Tuning a minibinder against DsrT, side chain by side chain

The target is DsrT, a component of the dissimilatory sulfite reductase system from unclassified Terriglobia, and the starting design is a 68-residue minibinder. Every structure and binding change described here is computed, not measured.

Target sequence: MQNLAQKRAAILEEWLERTLATYPSQTAGFFRNQKDRFRNPVGSTLKEGLATLLDEITGEMDLEKTRPAMESLVRMRAVQDFTAAQATSFVFALRQILNESSEGGCPAAWQTRIDSIALLAFDLYTKCREEIYQIKARAHRREVYVWERMSHRG

Starting design: DDDDEDPSIILAIFANIQFLLLNIVMEVKKKEESDDDDDEPVAEELVELILAAQSYIRALKPKLRSSQ

Computed backbone of the complex, before any changes:
Amino acid sequence: MQNLAQKRAAILEEWLERTLATYPSQTAGFFRNQKDRFRNPVGSTLKEGLATLLDEITGEMDLEKTRPAMESLVRMRAVQDFTAAQATSFVFALRQILNESSEGGCPAAWQTRIDSIALLAFDLYTKCREEIYQIKARAHRREVYVWERMSHRG
Amino acid sequence: DDDDEDPSIILAIFANIQFLLLNIVMEVKKKEESDDDDDEPVAEELVELILAAQSYIRALKPKLRSSQ
């Protein structure tokens, strides 16, 4: 098997492409090619987040690094109105890429870590959607309160 | 002659603005690490902008093509 360090750039490039496949091609192009982190935080976060996750899944699996990376990636896609499957499918794409890059398939230890990351993605997506719904509910309550306080609605 | 932007580029712009706002909200909430109501109106206004951007993203996403 080739050294993972020698394959890292190719794995990350493929993983980014598969993650971006949920966007129209020119949208994906912008996220991929705009290098200004201020003008393209989506693209910067995708690249940095995927790199962190690959390094941790294939290395020490430090949750203090893994959780913030997953929070950024999953919350970004949740507020972009992706379904749970769309927002989290990038996790399973890595399994496919690692299986294609290894003659014996993805190591079992890494597959267990990918499963754990998938469960974390589910939890994070659910919490983010719940927070969104609670915010919408508070805004609706304020709207109703304002209407009830106005004696003349027009 | 409208000089209309490609909907795909417009989607990228809105998604980036939305994510920038989300990052600001998360930083504010992390610094407080509380249920303190003093900053709630500011954070909620920013979240409303995030949700407004979501509506534009939703309107543009029907052009997304599933390859699955």

The binder rests two helices on the target. Along the first, Ser8, Ala12 and Ala15 lie against a target patch formed by Gln26, Thr27, Phe30 and Phe31, while Asn16 and Phe19 meet the target around Pro41 and Val42. The second helix brings Val47 and Leu51 to the target's Ile132, Ile135 and Lys136. Both helices, and the loop that follows, hydrogen-bond to the target backbone between Val79 and Asp81.

Each trial makes its substitutions on the best design so far, the incumbent, and is compared with it.

Trial 1. Consider Leu51 to Arg together with Ile57 to Gly. Predicted affinity falls, and the model cannot place the binder with confidence. Leu51 rests on the target's Ile132 and Lys136, and Ile57 only grazes its Gln80. Arginine would put a positive charge beside that lysine, and glycine tends to weaken helices, so either could be responsible.

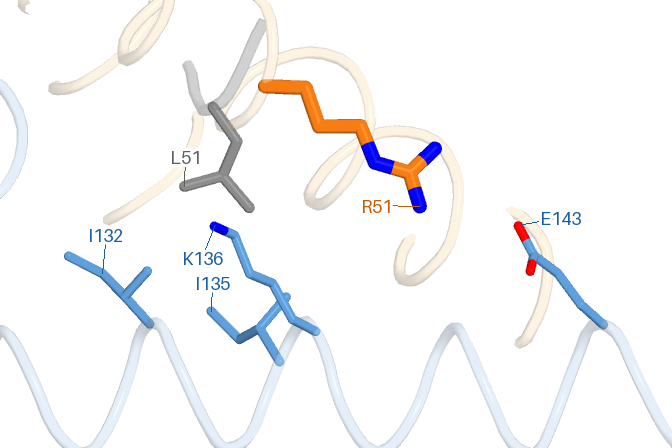
Leu51 to Arg near target Ile132, Ile135 and Lys136, with the old side chain gray, the new one orange and target residues blue. Here and below, any dashes link polar atoms that lie close in one sampled model; the discussion ignores those that don't recur across predictions.

Trial 2. The computed binding call for Val47 to Ile is essentially no change. Both side chains lean on the target's Ile135, so the extra carbon seems to fit without adding much. Contacts come and go elsewhere, and the starting design remains the incumbent.

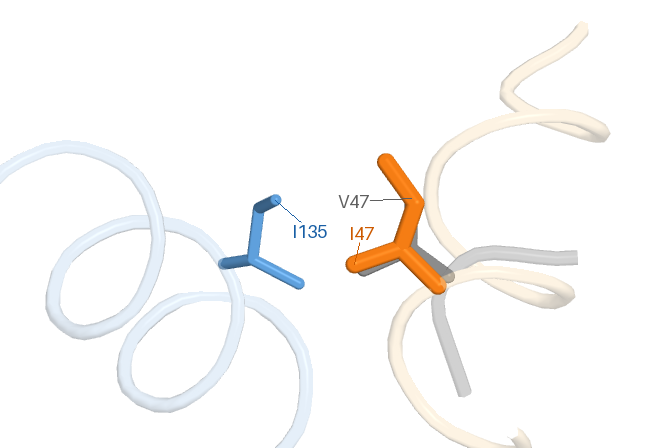
Val47 to Ile beside target Ile135.

Trial 3. Put simply, Ser8 to Glu is predicted to make the binder stick more tightly. Glutamate keeps serine's contact with target Gln26 and its backbone hydrogen bond to Thr27. It also touches the target's Pro24 and hydrogen-bonds to the backbone of Ser25 and Gln26. A target helix begins here, and its exposed amide groups probably welcome a carboxylate. Glu8 is carried forward.

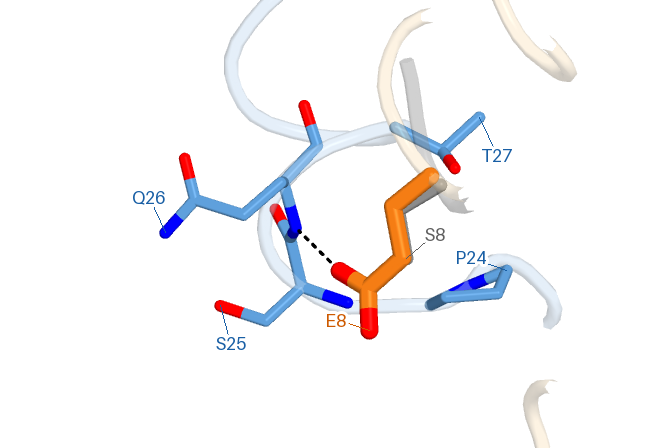
Ser8 to Glu with target Pro24, Ser25, Gln26 and Thr27.

Trial 4. Next comes Ala43 to Ile, which raises predicted affinity. Neither residue, in the binder's second helix, touches the target consistently. A salt bridge appears between binder Lys29 and target Glu131, among other shifts, so the benefit may be indirect, but the contacts do not settle it. Ile43 joins the incumbent.

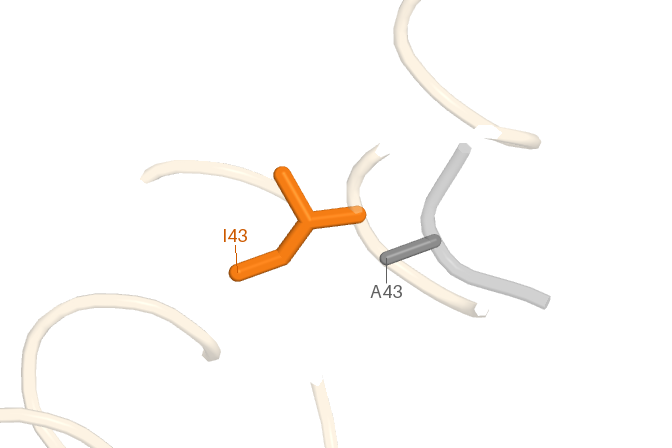
Ala43 to Ile, with no target residue near enough to draw.

Trial 5. For Glu48 to Asp, the modelled result is a gain. Glutamate merely brushes the target's Ala139, whereas aspartate forms a salt bridge with its Lys136. The shorter side chain apparently holds the same charge in a more useful place. The binder's Ile43 now reaches target Ile135 as well, and Asp48 stays.

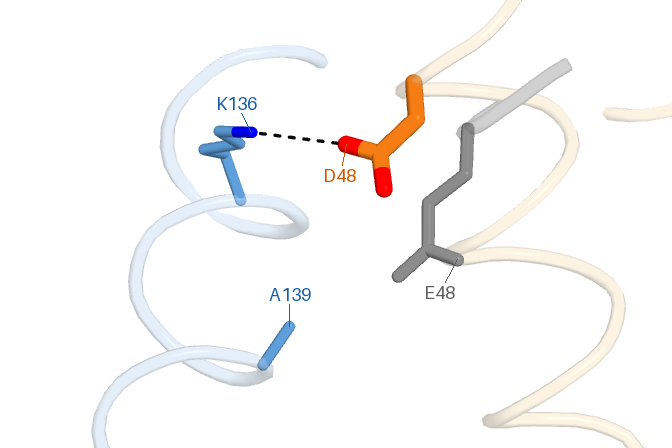
Glu48 to Asp near target Lys136 and Ala139.

Trial 6. Changing Gln54 to Ser and Arg58 to Tyr is expected to loosen the binder's grip. Serine preserves the hydrogen bond to the backbone of target Val79 but gives up glutamine's packing against Val79 and Asp81. Tyrosine cannot replace arginine's salt bridge to that aspartate. Both losses plausibly matter, and the pair is dropped.

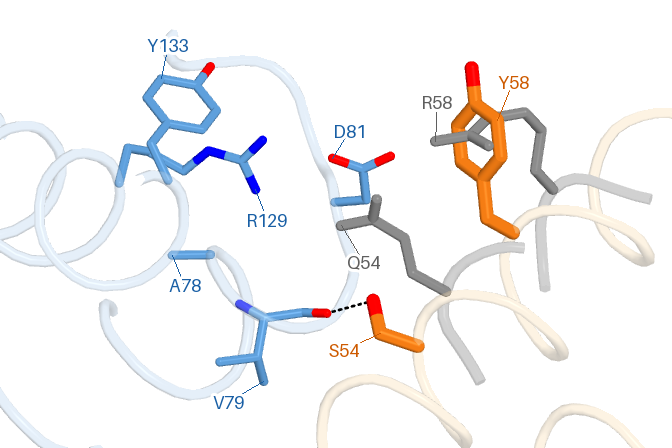
Gln54 to Ser and Arg58 to Tyr around target Val79 and Asp81.

Trial 7. Take Ala15 to Gln. Relative to the incumbent, predicted affinity is lower. Alanine sits against the target's Phe31, and glutamine extends to its Tyr23 and Gln80 too. Despite the added contact, burying a larger polar group with no new hydrogen bond is probably costly.

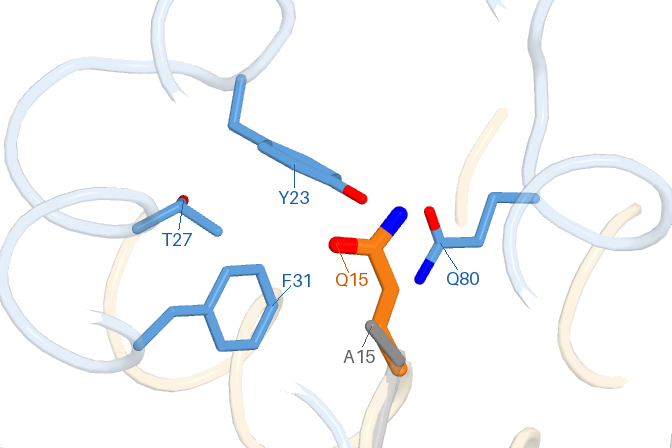
Ala15 to Gln among target Tyr23, Thr27, Phe31 and Gln80.

Trial 8. The computed call for Gln18 to Glu is a large loss, with no reliable pose. Gln18 lies against target Val79 and hydrogen-bonds to its backbone. Glutamate has nearly the same shape but cannot donate a hydrogen bond, so it likely leaves a negative charge facing a backbone carbonyl.

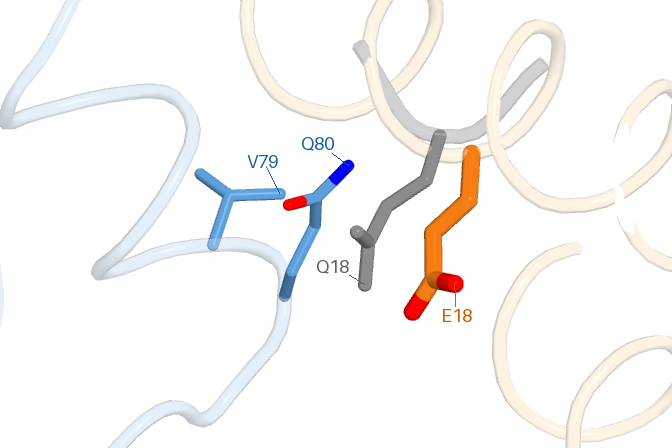
Gln18 to Glu beside target Val79 and Gln80.

Trial 9. With Leu22 to Tyr, the binder is predicted to hold on far less tightly. Tyrosine retains leucine's contacts with target Arg75 and Val79, reaches Ile132 and Ile135, and hydrogen-bonds to Glu131. Meanwhile the binder's Ile43, Val47 and Ile50 each lose packing, which suggests that the ring crowds the second helix away from the target.

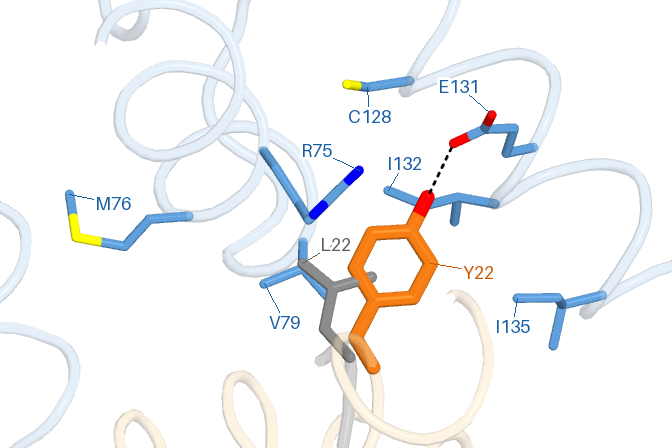
Leu22 to Tyr with target Arg75, Val79, Glu131, Ile132 and Ile135.

Trial 10. Consider Val47 to Ala, which lowers predicted affinity. In the incumbent, valine touches the target's Ile132 and Ile135, while alanine reaches only Ile135. Since isoleucine was tolerated earlier, this hydrophobic patch seems to need about a valine's worth of bulk.

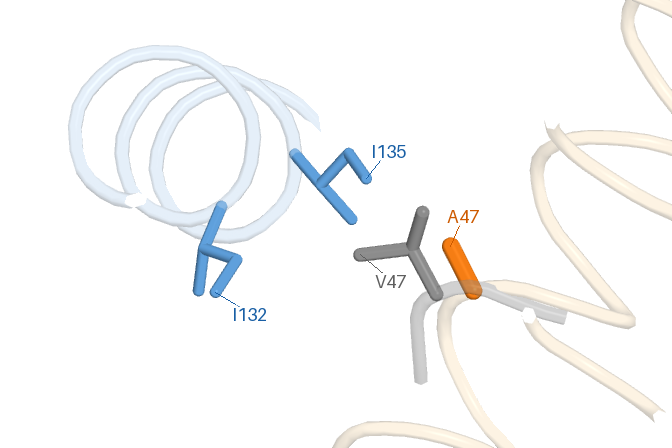
Val47 to Ala beside target Ile132 and Ile135.

Trial 11. The modelled verdict on Lys61 to Glu is a loss. From the loop after the binder's second helix, lysine hydrogen-bonds to the backbone of target Gln80 and Asp81. Glutamate finds no lasting contact, presumably because it cannot donate those bonds and shares the aspartate's charge.

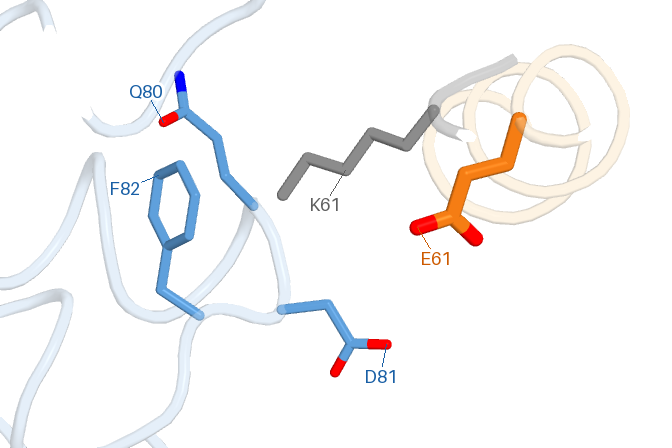
Lys61 to Glu near target Gln80, Asp81 and Phe82.

Trial 12. In short, Ala12 to Leu is predicted to weaken binding sharply, and the binder's placement becomes uncertain. Alanine nestles among the target's Thr27, Phe30 and Phe31. Leucine would suit their largely hydrophobic character, but there is probably room for little more than a methyl group.

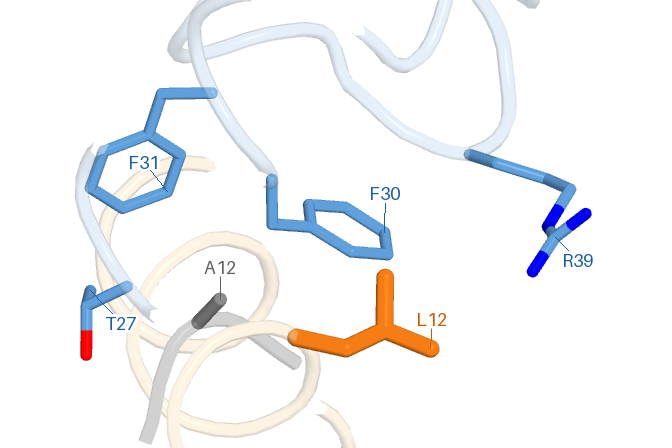
Ala12 to Leu, laid onto the earlier design's pose, with target Thr27, Phe30, Phe31 and Arg39.

Trial 13. Now take Asn16 to Trp. Predicted affinity drops steeply, and no trustworthy pose emerges. Asparagine fits against target Asn40, Pro41 and Val42, hydrogen-bonding to Asn40 and the Val42 backbone. A bulky indole is unlikely to reproduce that compact polar arrangement.

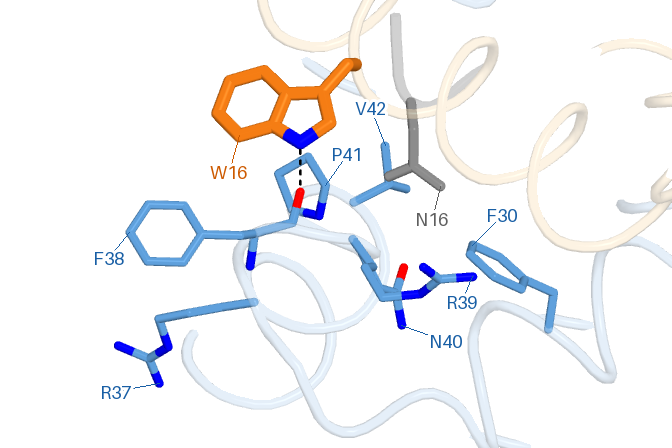
Asn16 to Trp near target Asn40, Pro41 and Val42.

Trial 14. For Glu8 to Lys with Ile9 to Phe, the computed call is a loss. Lysine still touches target Gln26 but lacks glutamate's hydrogen bonds to the start of that helix. Phenylalanine keeps isoleucine's contact with target Phe30 and loses Gln26. The charge reversal is a natural suspect, though it is not tested alone.

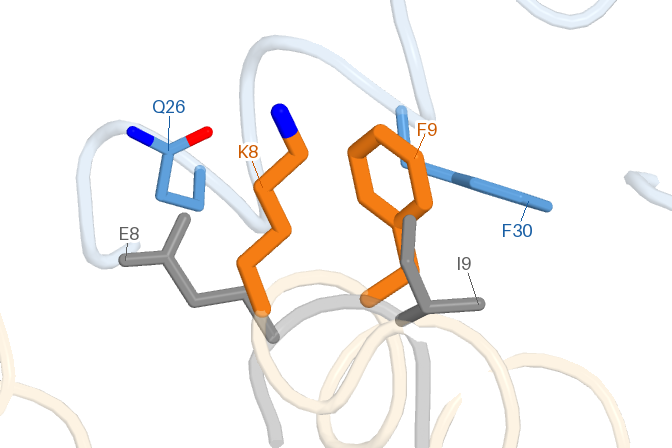
Glu8 to Lys and Ile9 to Phe by target Gln26 and Phe30, with the old binder laid onto the new pose.

Trial 15. Met26 to Tyr plus Gln54 to Met is expected to make the binder stick far less tightly. Tyrosine keeps the contact with target Arg75 and adds a hydrogen bond to Glu131, but Met54 hardly reaches target Val79 and cannot make glutamine's bond to its backbone. The binder shifts, and its Gln18 loses hold of that backbone too. Either substitution could drive the move.

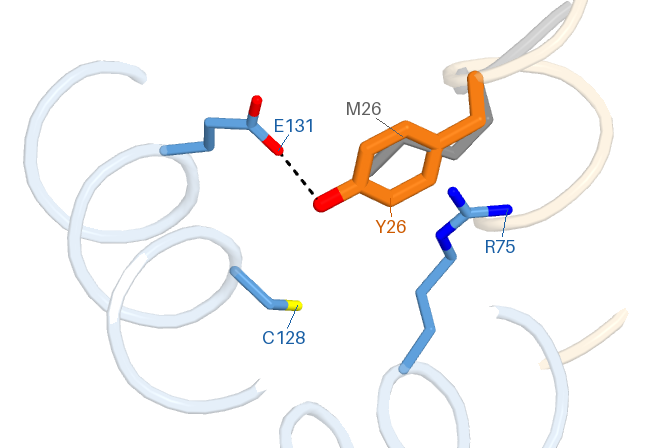
Met26 to Tyr near target Arg75, Cys128 and Glu131.

Trial 16. Consider Glu8 to Asn alongside Ala12 to Met. Predicted affinity is much lower, and the binder changes position. Asn8 makes no stable contact, while Met12 leaves alanine's niche for the target's Ser72 and Met76. This echoes the apparent crowding with Leu12, although losing glutamate's hydrogen bonds may contribute.

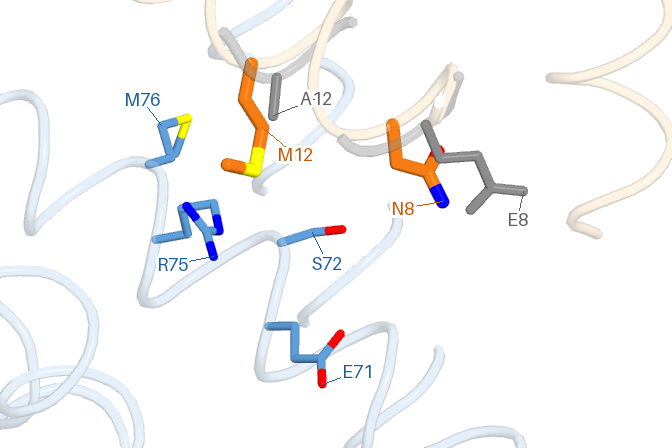
Glu8 to Asn and Ala12 to Met, with target Ser72, Arg75 and Met76 and the old binder laid onto the new pose.

Trial 17. The predicted effect of Ile50 to Tyr is a loss. Tyrosine still meets target Val79 and adds Ile135, but the binder's Gln18 loses its hydrogen bond to Val79 and Ile43 slips off Ile135. The larger ring may disturb better-placed neighbors.

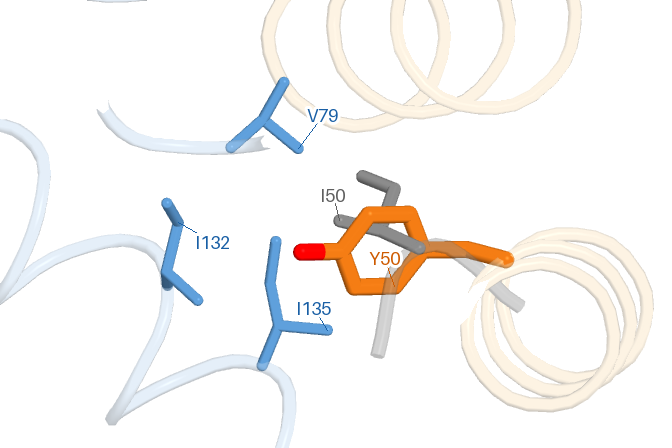
Ile50 to Tyr among target Val79, Ile132 and Ile135.

Trial 18. Put simply, Glu5 to Asp with Met26 to Leu tightens predicted binding. Position 5, in a binder loop, has no steady contact before or after, and Leu26 touches target Arg75 less than methionine does. A salt bridge appears between binder Lys61 and target Asp81, but the local contacts do not explain the gain or show which substitution provides it. Both are kept.

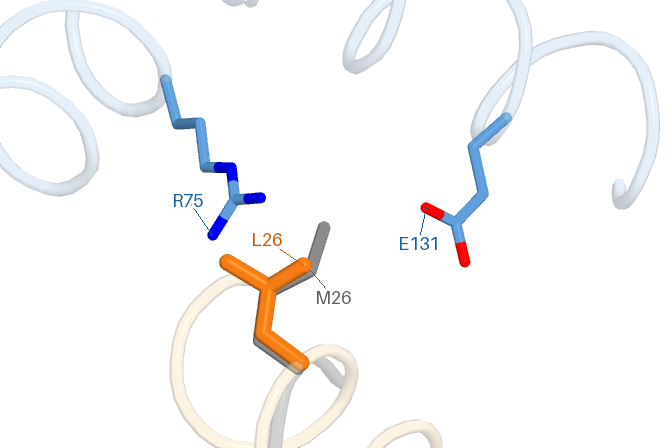
Met26 to Leu near target Arg75 and Glu131.

This last incumbent is the best design overall, with a confidently modelled interface and far better predicted binding than the start. It carries Glu5 to Asp, Ser8 to Glu, Met26 to Leu, Ala43 to Ile and Glu48 to Asp.

Final design: DDDDDDPEIILAIFANIQFLLLNIVLEVKKKEESDDDDDEPVIEELVDLILAAQSYIRALKPKLRSSQ

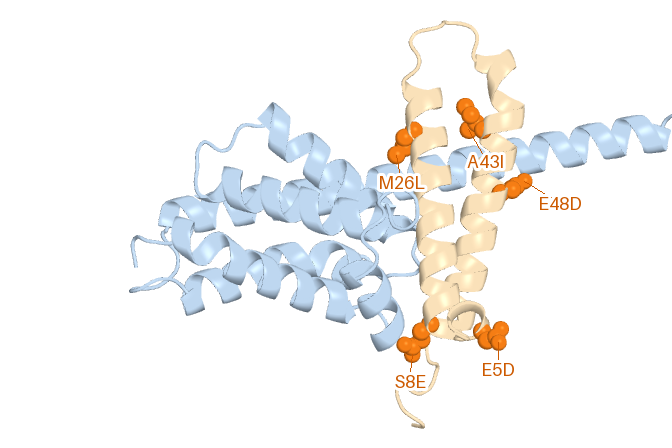
The final complex, with the target pale blue, the binder pale orange and side chains that differ from the start as orange spheres.

So what does DsrT want? On the binder's first helix, the predictions favor glutamate at position 8 to meet the target backbone at Ser25 and Gln26, alanines at 12 and 15 against its Phe31 patch, and asparagine at 16 for its Asn40 and Val42. Around target Val79 to Asp81, they favor hydrogen-bond donors: the binder's Gln18 and Lys61, and probably Gln54.

Toward the target's Arg75, Val79, Ile132 and Ile135, the model prefers moderate aliphatic side chains: leucine at binder position 22, isoleucine at 43 and 50, and valine or isoleucine at 47. Aspartate at 48 suits target Lys136. The binder's Phe19 and Leu51 also pack into the interface, though neither is varied alone.

The predictions argue against enlarging binder positions 12, 15 and 16, putting tyrosine at 22 or 50, shrinking 47, or placing an acid at 18 or 61. They favor side chains that fit the space and supply the right polar partner over those that simply touch more of the target.